User: The target is an Ig-like domain-containing protein from Gammaproteobacteria: MNNHATRYGLWVLALSALSQPAQASTWQICRMDVRITEVVKRPYPQLQAQILKITPASATVECPEVGTTLTFTPETTDYQAPLPRRQWPGKGQSVRVDYRYLDGICKGDGNDYACRIKHYPLVDR

The starting nanobody is: QVQLVESGGGLVQAGGSLRLSCAASGRTISTYTMAWFRQAPGKEREFVAAVRRSGVAYYADSVKGRFTISRDNAKNTVFLQMNSLKPEDTAVYYCAAEPFGPGRDPDPGNTYWGQGTQVTVSS

Computed backbone of the complex, before any changes:
């Protein structure tokens, strides 16, 4: 009985099944204070802002850096819908955005690949 | 913000190799996902490879095993080593920087692009 080849093969299969998780299983949250710098129109209306301050929800959350330019569609606080255009902050205003994202494995083109679901809710300061 | 300049393209025979470089300036790229895309004439731009800030890299199926993406944060530079080149690899290659994404589906308003470098693979 060739136990060494079987044991080695099981290690390889187990390693390949477990060695490629490229995802976090929970929402990652970066609380961002931003200043609105522009309303851009293409490909569709969005806000452009400069990030002034970032507070990760935990020490392991990967967040962009202060000074990064963000282009986003603002959402309701529960991130279920776009904020109506009448309610958008104006140029020069500072607002708080809870940038939240979920990294996952998407299935497409016959292949798994890393993907990110993202939301940009405005929240009270 | 960040500006990206690609170099290292050129004409090469099928089966040959090229190494592309992407020099970043304006900001450090250490917290960015860095990526390569390519566009052949008459086709849409397509994903080639990406490398996360962690160093984890992933590739389009068409280039797996032939291409290697790498980053040197101290030099603010990203590379694409292209081996076993095929005529279908002929394209303009673009470097991309993504502060908010995993690199494959670039957010149009949050991705910084280089001007591109031409790679031509002859039969």
């Amino acid at each position: 009985m060739n136990n060494h080849a079987t044991r080695y093969g099981l290690w390889v299969l187990a390693l390949s099944a477990l060695s490629q998780p490229a995802q976090a299983s929970t929402w990652q949250i970066c609380r961002m204070d931003v200043r609105i710098t522009e309303v851009v129109k293409r490909p569709y209306p969005q806000l452009q802002a400069q990030i002034l301050k970032i507070t990760p929800a935990s020490a392991t959350v990967e967040c962009p850096e202060v000074g990064t330019t963000l282009t986003f569609t603002p959402e309701t606080t529960d991130y279920q819908a776009p904020l109506p255009r009448r309610q958008w902050p104006g140029k020069g205003q500072s607002v708080r955005v809870d940038y939240r994202y979920l990294d996952g494995i998407c299935k497409g083109d016959g292949n798994d690949y890393a993907c990110r679901i993202k939301h940009y809710p405005l929240v009270d300061r | 913000q960040v500006q990206l300049v690609e170099s290292g393209g050129g004409l090469v025979q099928a089966g040959g190799s090229l190494r592309l470089s992407c020099a970043a300036s304006g900001r450090t790229i250490s917290t960015y996902t860095m990526a390569w895309f390519r566009q052949a004439p008459g086709k849409e731009r397509e994903f080639v490879a990406a490398v996360r800030r962690s160093g984890v890299a992933y590739y389009a199926d068409s280039v797996k095993g032939r291409f290697t993406i790498s980053r040197d944060n101290a030099k603010n530079t990203v590379f694409l080593q292209m081996n076993s080149l095929k005529p279908e690899d002929t394209a303009v290659y673009y470097c991309a920087a993504e502060p908010f994404g995993p690199g494959r589906d670039p957010d149009p308003g949050n991705t910084y692009w280089g001007q591109g470098t031409q790679v031509t693979v002859s039969s």

Where do they meet?

Advisor: The structures and the outcomes judged from their interfaces are all computed, not measured. Numbering runs sequentially along each chain, not by an antibody scheme.

The nanobody's CDR3 lies across target strands, with its F100 among target I51, P64, T68, L70 and Y99. Binder arginines R27, R52 and R53 pair with target E65, D103 and E62, respectively.

User: What do P99R, G101H and Y112E do in CDR3?

Advisor: Together they are computed to be strongly unfavorable. Binder P99 originally rests on target T68, while G101 grazes target R116 and K118, and Y112 grazes target T69. The variant has no reliable pose, so its contacts cannot explain the result.

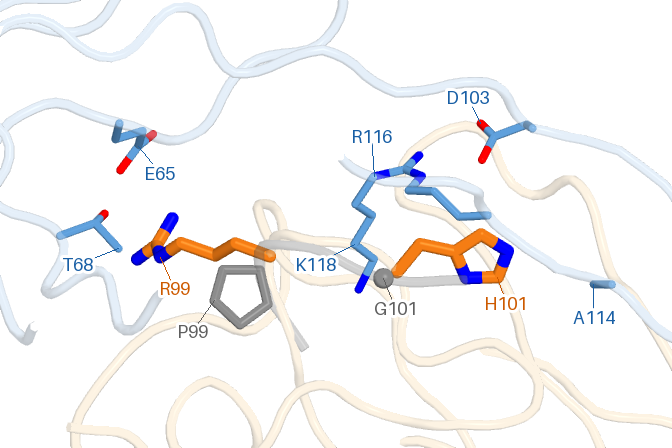
P99R and G101H near target T68, R116 and K118, with old side chains gray, new ones orange and target residues blue. Each close-up shows one of several predicted models, with close polar atoms joined by dashes; the text counts only contacts that most of the models share.

User: And R52Y with F100V?

Advisor: This pair is computed to be highly unfavorable. Binder Y52 trades the salt bridge to target D103 for packing against target A114. The smaller V100 still meets target P64, L70 and Y99 but loses I51 and T68, suggesting a poorly filled hydrophobic patch. Binder R53 also loses its salt bridge, and neither substitution can be blamed alone.

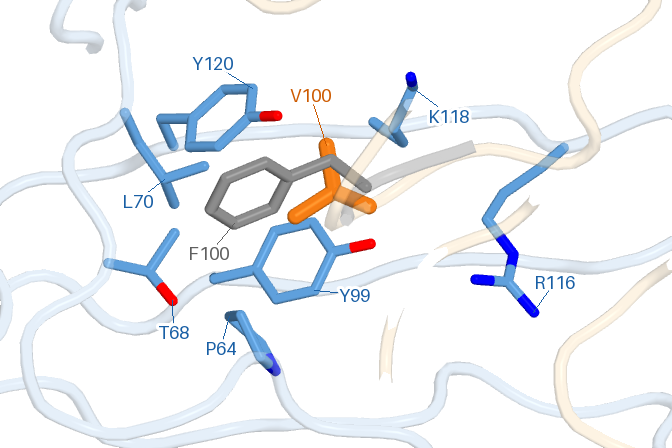
F100V among target P64, T68, L70 and Y99.

User: What about F100L with N110Q?

Advisor: The computed effect is again very unfavorable. In the starting design, F100 fills its patch and N110 hydrogen-bonds to the backbone of target T71. Losing the ring and lengthening the amide might disturb both fits, but no dependable pose shows this.

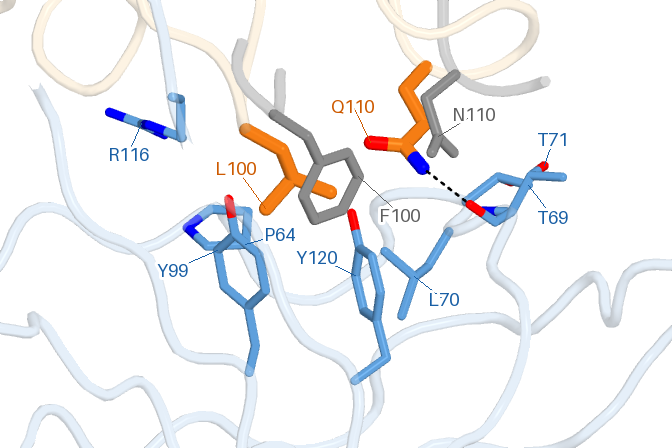
F100L and N110Q beside target P64, L70, T71 and Y99.

User: How do T33S and Y58F fare?

Advisor: They are computed to be favorable, and this variant becomes the current lead. Binder position 33 has no steady target contact with either residue, and either ring at 58 lies against target A114. Binder R52 no longer sits close to target R116, which may ease repulsion between the positive charges, though the substituted residues' own contacts offer no explanation.

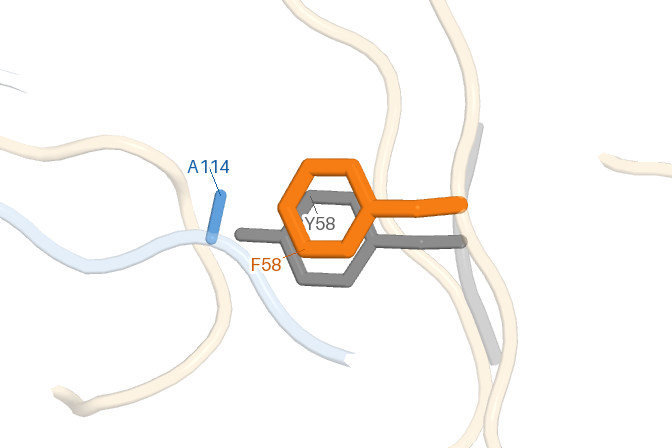
Y58F next to target A114.

User: What happens with R104S, D107E and N110D?

Advisor: They are computed to be sharply unfavorable against the current lead. There, binder R104 leans on target Y113, D107 pairs with target K118, and N110 bonds to target T71. The variant cannot be placed reliably. Aspartate lacks asparagine's side-chain hydrogen-bond donor, which could contribute.

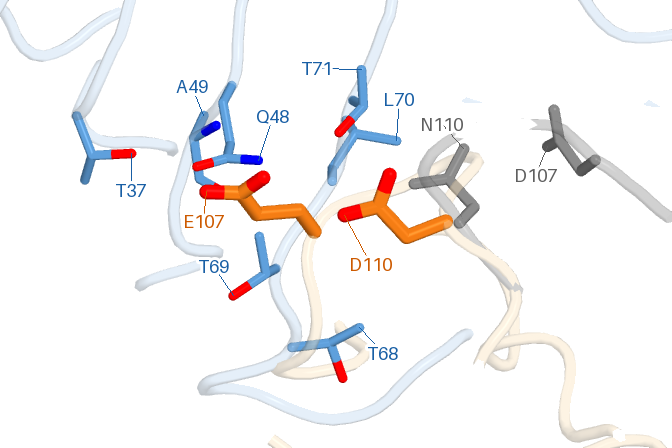
N110D and D107E laid onto the earlier pose, near target T69, L70 and T71.

User: And R104H, D107Y and G109P?

Advisor: This set is computed to be strongly unfavorable. Binder H104 keeps target Y113 and adds contacts with A114 and C115, but Y107 loses the salt bridge to target K118. P109, lacking a backbone NH, touches target T71 without glycine's hydrogen bond. The polar losses plausibly outweigh the added contacts.

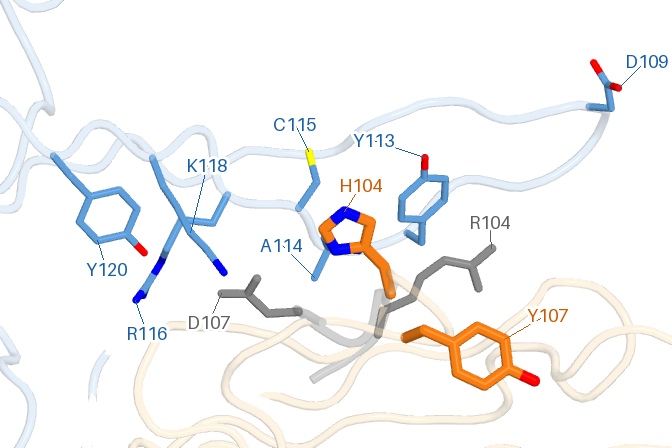
R104H and D107Y with target Y113, A114, C115 and K118.

User: What of R52H, R53N and R104V?

Advisor: Replacing these arginines is computed to be very unfavorable. In the current lead, R52 only brushes target D103 and A114, R53 meets target E62 and the C63 backbone, and R104 rests on target Y113. With no trustworthy new pose, the cause remains unclear.

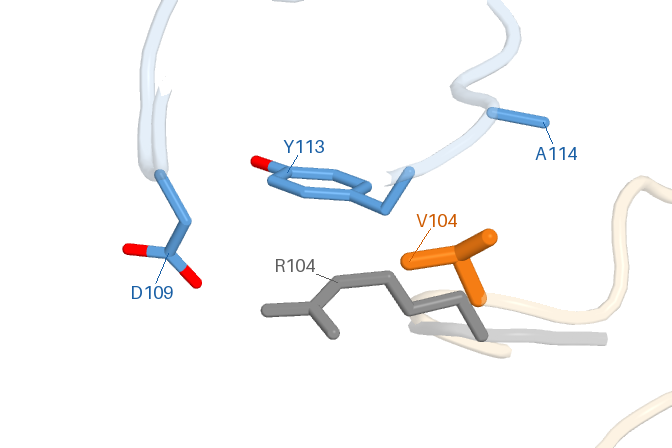
R104V overlaid on the earlier pose, beside target D109, Y113 and A114.

User: What does V56S do alone?

Advisor: It is computed to be about neutral and is not kept. Neither valine nor serine at this CDR2 position steadily touches the target.

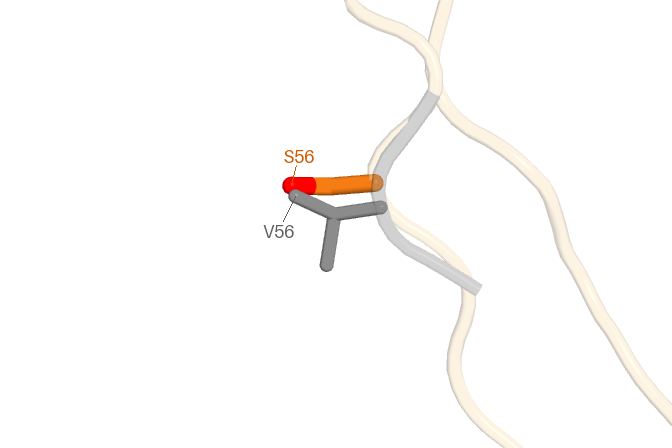
V56S, with no target residue near enough to draw.

User: And P99E with N110D?

Advisor: The pair is computed to be heavily unfavorable. It puts acids where the binder met the uncharged target residues T68 and T71. Burying unpaired charge could be costly, although the variant's placement is uncertain.

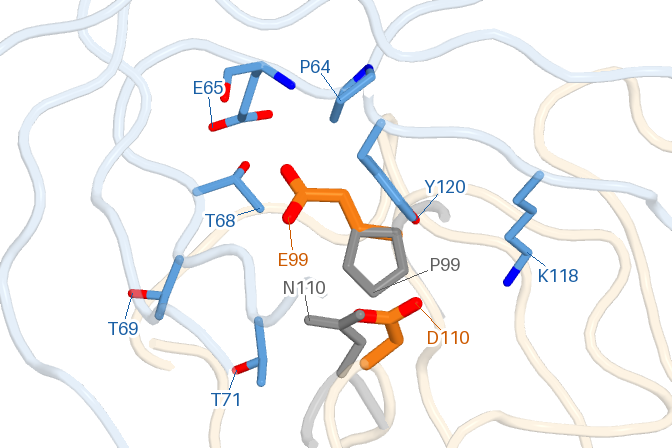
N110D and P99E placed on the earlier pose, near target T68, T69 and T71.

User: How does P102L fare?

Advisor: This substitution is computed to be favorable and joins T33S and Y58F in the current lead. Leucine keeps the CDR3 proline's packing against target C115 and R116 and also reaches A114, so broader nonpolar coverage of that strand probably helps. The gain comes even though binder R52 is again close to target R116.

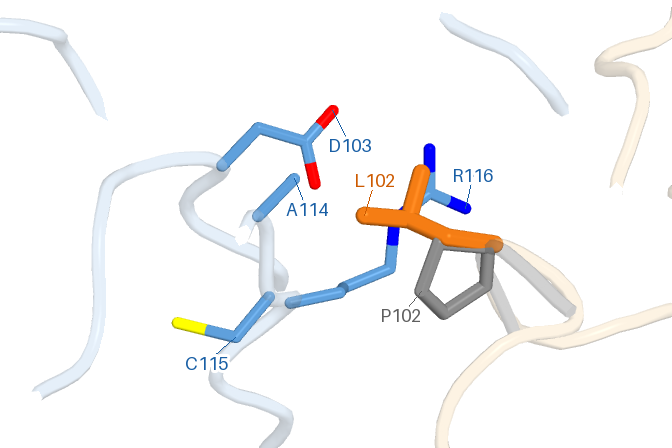
P102L against target A114, C115 and R116.

User: What about T28S with V56S?

Advisor: The computed result is essentially unchanged, so neither carries forward. Binder position 28 in CDR1 gives up a faint touch on target E65, and position 56 still makes no steady contact.

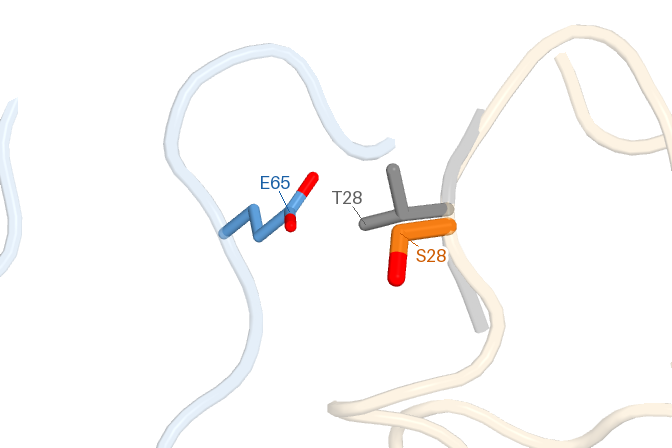
T28S near target E65.

User: And F100D with D107Y?

Advisor: They are computed to be severely unfavorable, and no reliable pose emerges. A small acid replaces the binder ring nestled against target I51, L70 and Y99, while tyrosine removes the charge that paired with target K118. Either mismatch could matter.

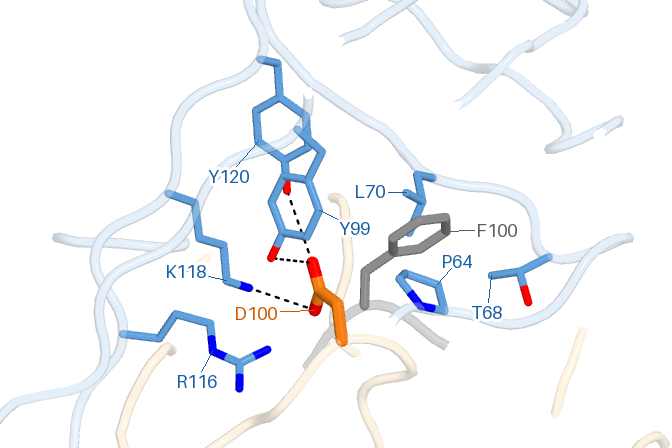
F100D amid target P64, L70, Y99 and K118.

User: What does V56S do alone, now that L102 is present?

Advisor: It is again computed to be neutral, with no steady target contact before or after. The current lead keeps valine.

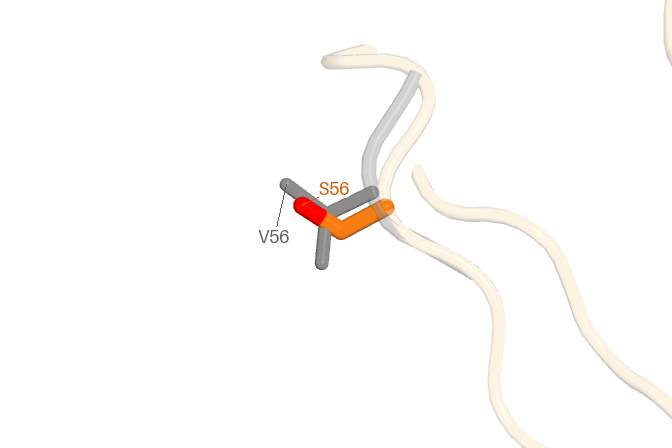
V56S, with no target residue within drawing range.

User: How about F58V, R104K and G109V?

Advisor: That combination is computed to be strongly unfavorable. Binder K104 preserves the contact with target Y113, but V58 no longer reaches target A114, and V109 replaces a backbone hydrogen bond to target T71 with packing. Binder L102 also loses target C115. A regained salt bridge between binder R53 and target E62 apparently cannot compensate.

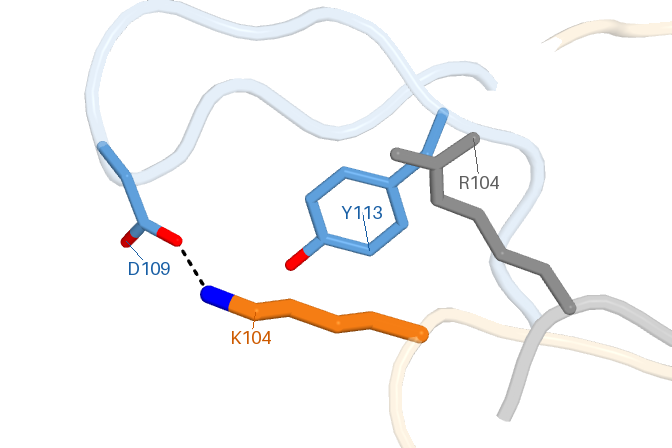
R104K near target D109 and Y113, with the old binder laid onto the new pose.

User: And T28S by itself?

Advisor: It is computed to make little difference and is not retained. The glancing contact it loses with target E65 seems dispensable.

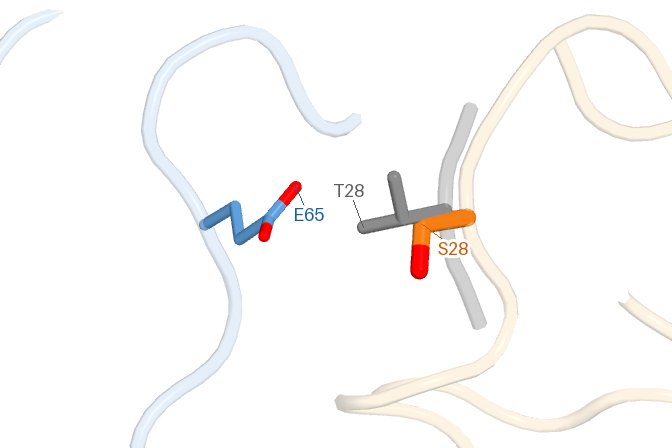
T28S beside target E65.

User: What do R53S, F58Y and L102I do?

Advisor: Together they are computed to be favorable, making this the current lead. Binder Y58 still meets target A114, and I102 still covers target A114, C115 and R116. S53 only grazes target E62 and loses the bond to the C63 backbone. However, binder S54 now hydrogen-bonds to target E62, and binder Q1 engages target T68 and T69. A small repositioning may explain the gain, but no substitution can be credited alone.

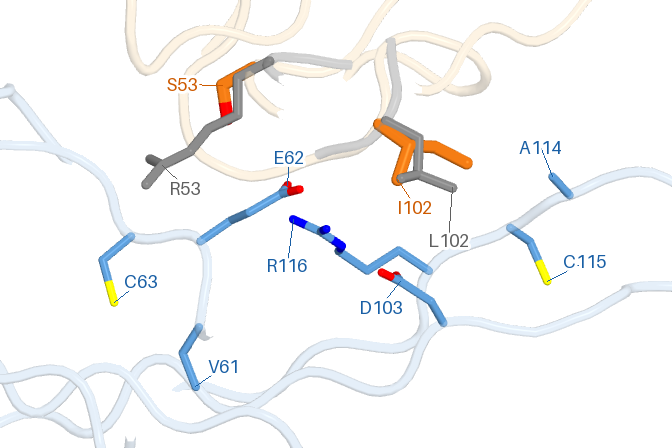
L102I and R53S with target E62, C63, A114, C115 and R116.

User: And R27Y, F100V and I102R?

Advisor: This variant is computed to be highly unfavorable and lacks a dependable pose. It removes the binder charge paired with target E65 and shrinks F100, which by now also reaches target M32. It also puts arginine where isoleucine lay against target R116, possibly causing repulsion.

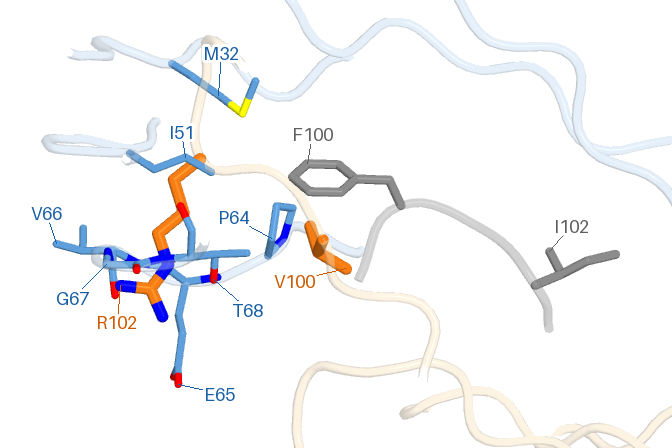
F100V and I102R superimposed on the earlier pose, with target M32, I51, P64 and T68.

User: Which design is best overall, and what does this target want?

Advisor: The best carries T33S, R53S and P102I, with Y58 restored, and is computed to be far more favorable than the start: QVQLVESGGGLVQAGGSLRLSCAASGRTISTYSMAWFRQAPGKEREFVAAVRSSGVAYYADSVKGRFTISRDNAKNTVFLQMNSLKPEDTAVYYCAAEPFGIGRDPDPGNTYWGQGTQVTVSS

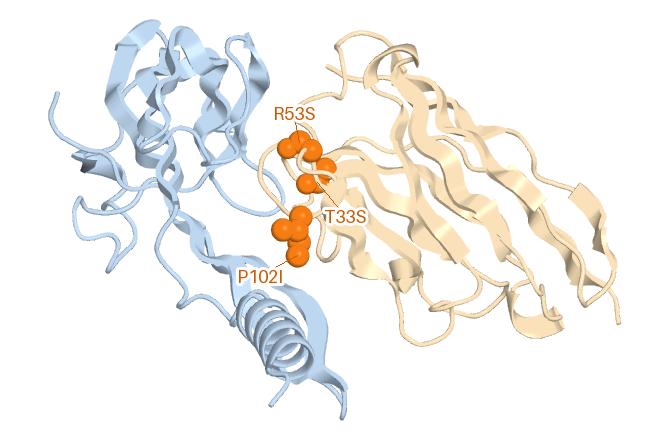
The final complex, with the target pale blue, the binder pale orange and side chains that differ from the start as orange spheres.

The predictions favor an interface carried by CDR3, with phenylalanine at binder position 100 filling the hydrophobic patch and leucine or isoleucine at 102 covering target A114 to R116. Only P102L shows a gain in isolation.

Around that core, they favor keeping binder P99 against target T68, G109 and N110 hydrogen-bonded to target T71, R104 on target Y113, and an aromatic ring at 58 on target A114. Binder R27 and R52 complement the target's acidic E65, E62 and D103, while position 53 can be serine. Serine at binder 28 or 56 changes little.

The predictions argue against shrinking F100, introducing charge at binder 99, 100, 102 or 110, enlarging G109, or replacing D107 with tyrosine. These warnings come from combined substitutions, so the cost of each alone is uncertain.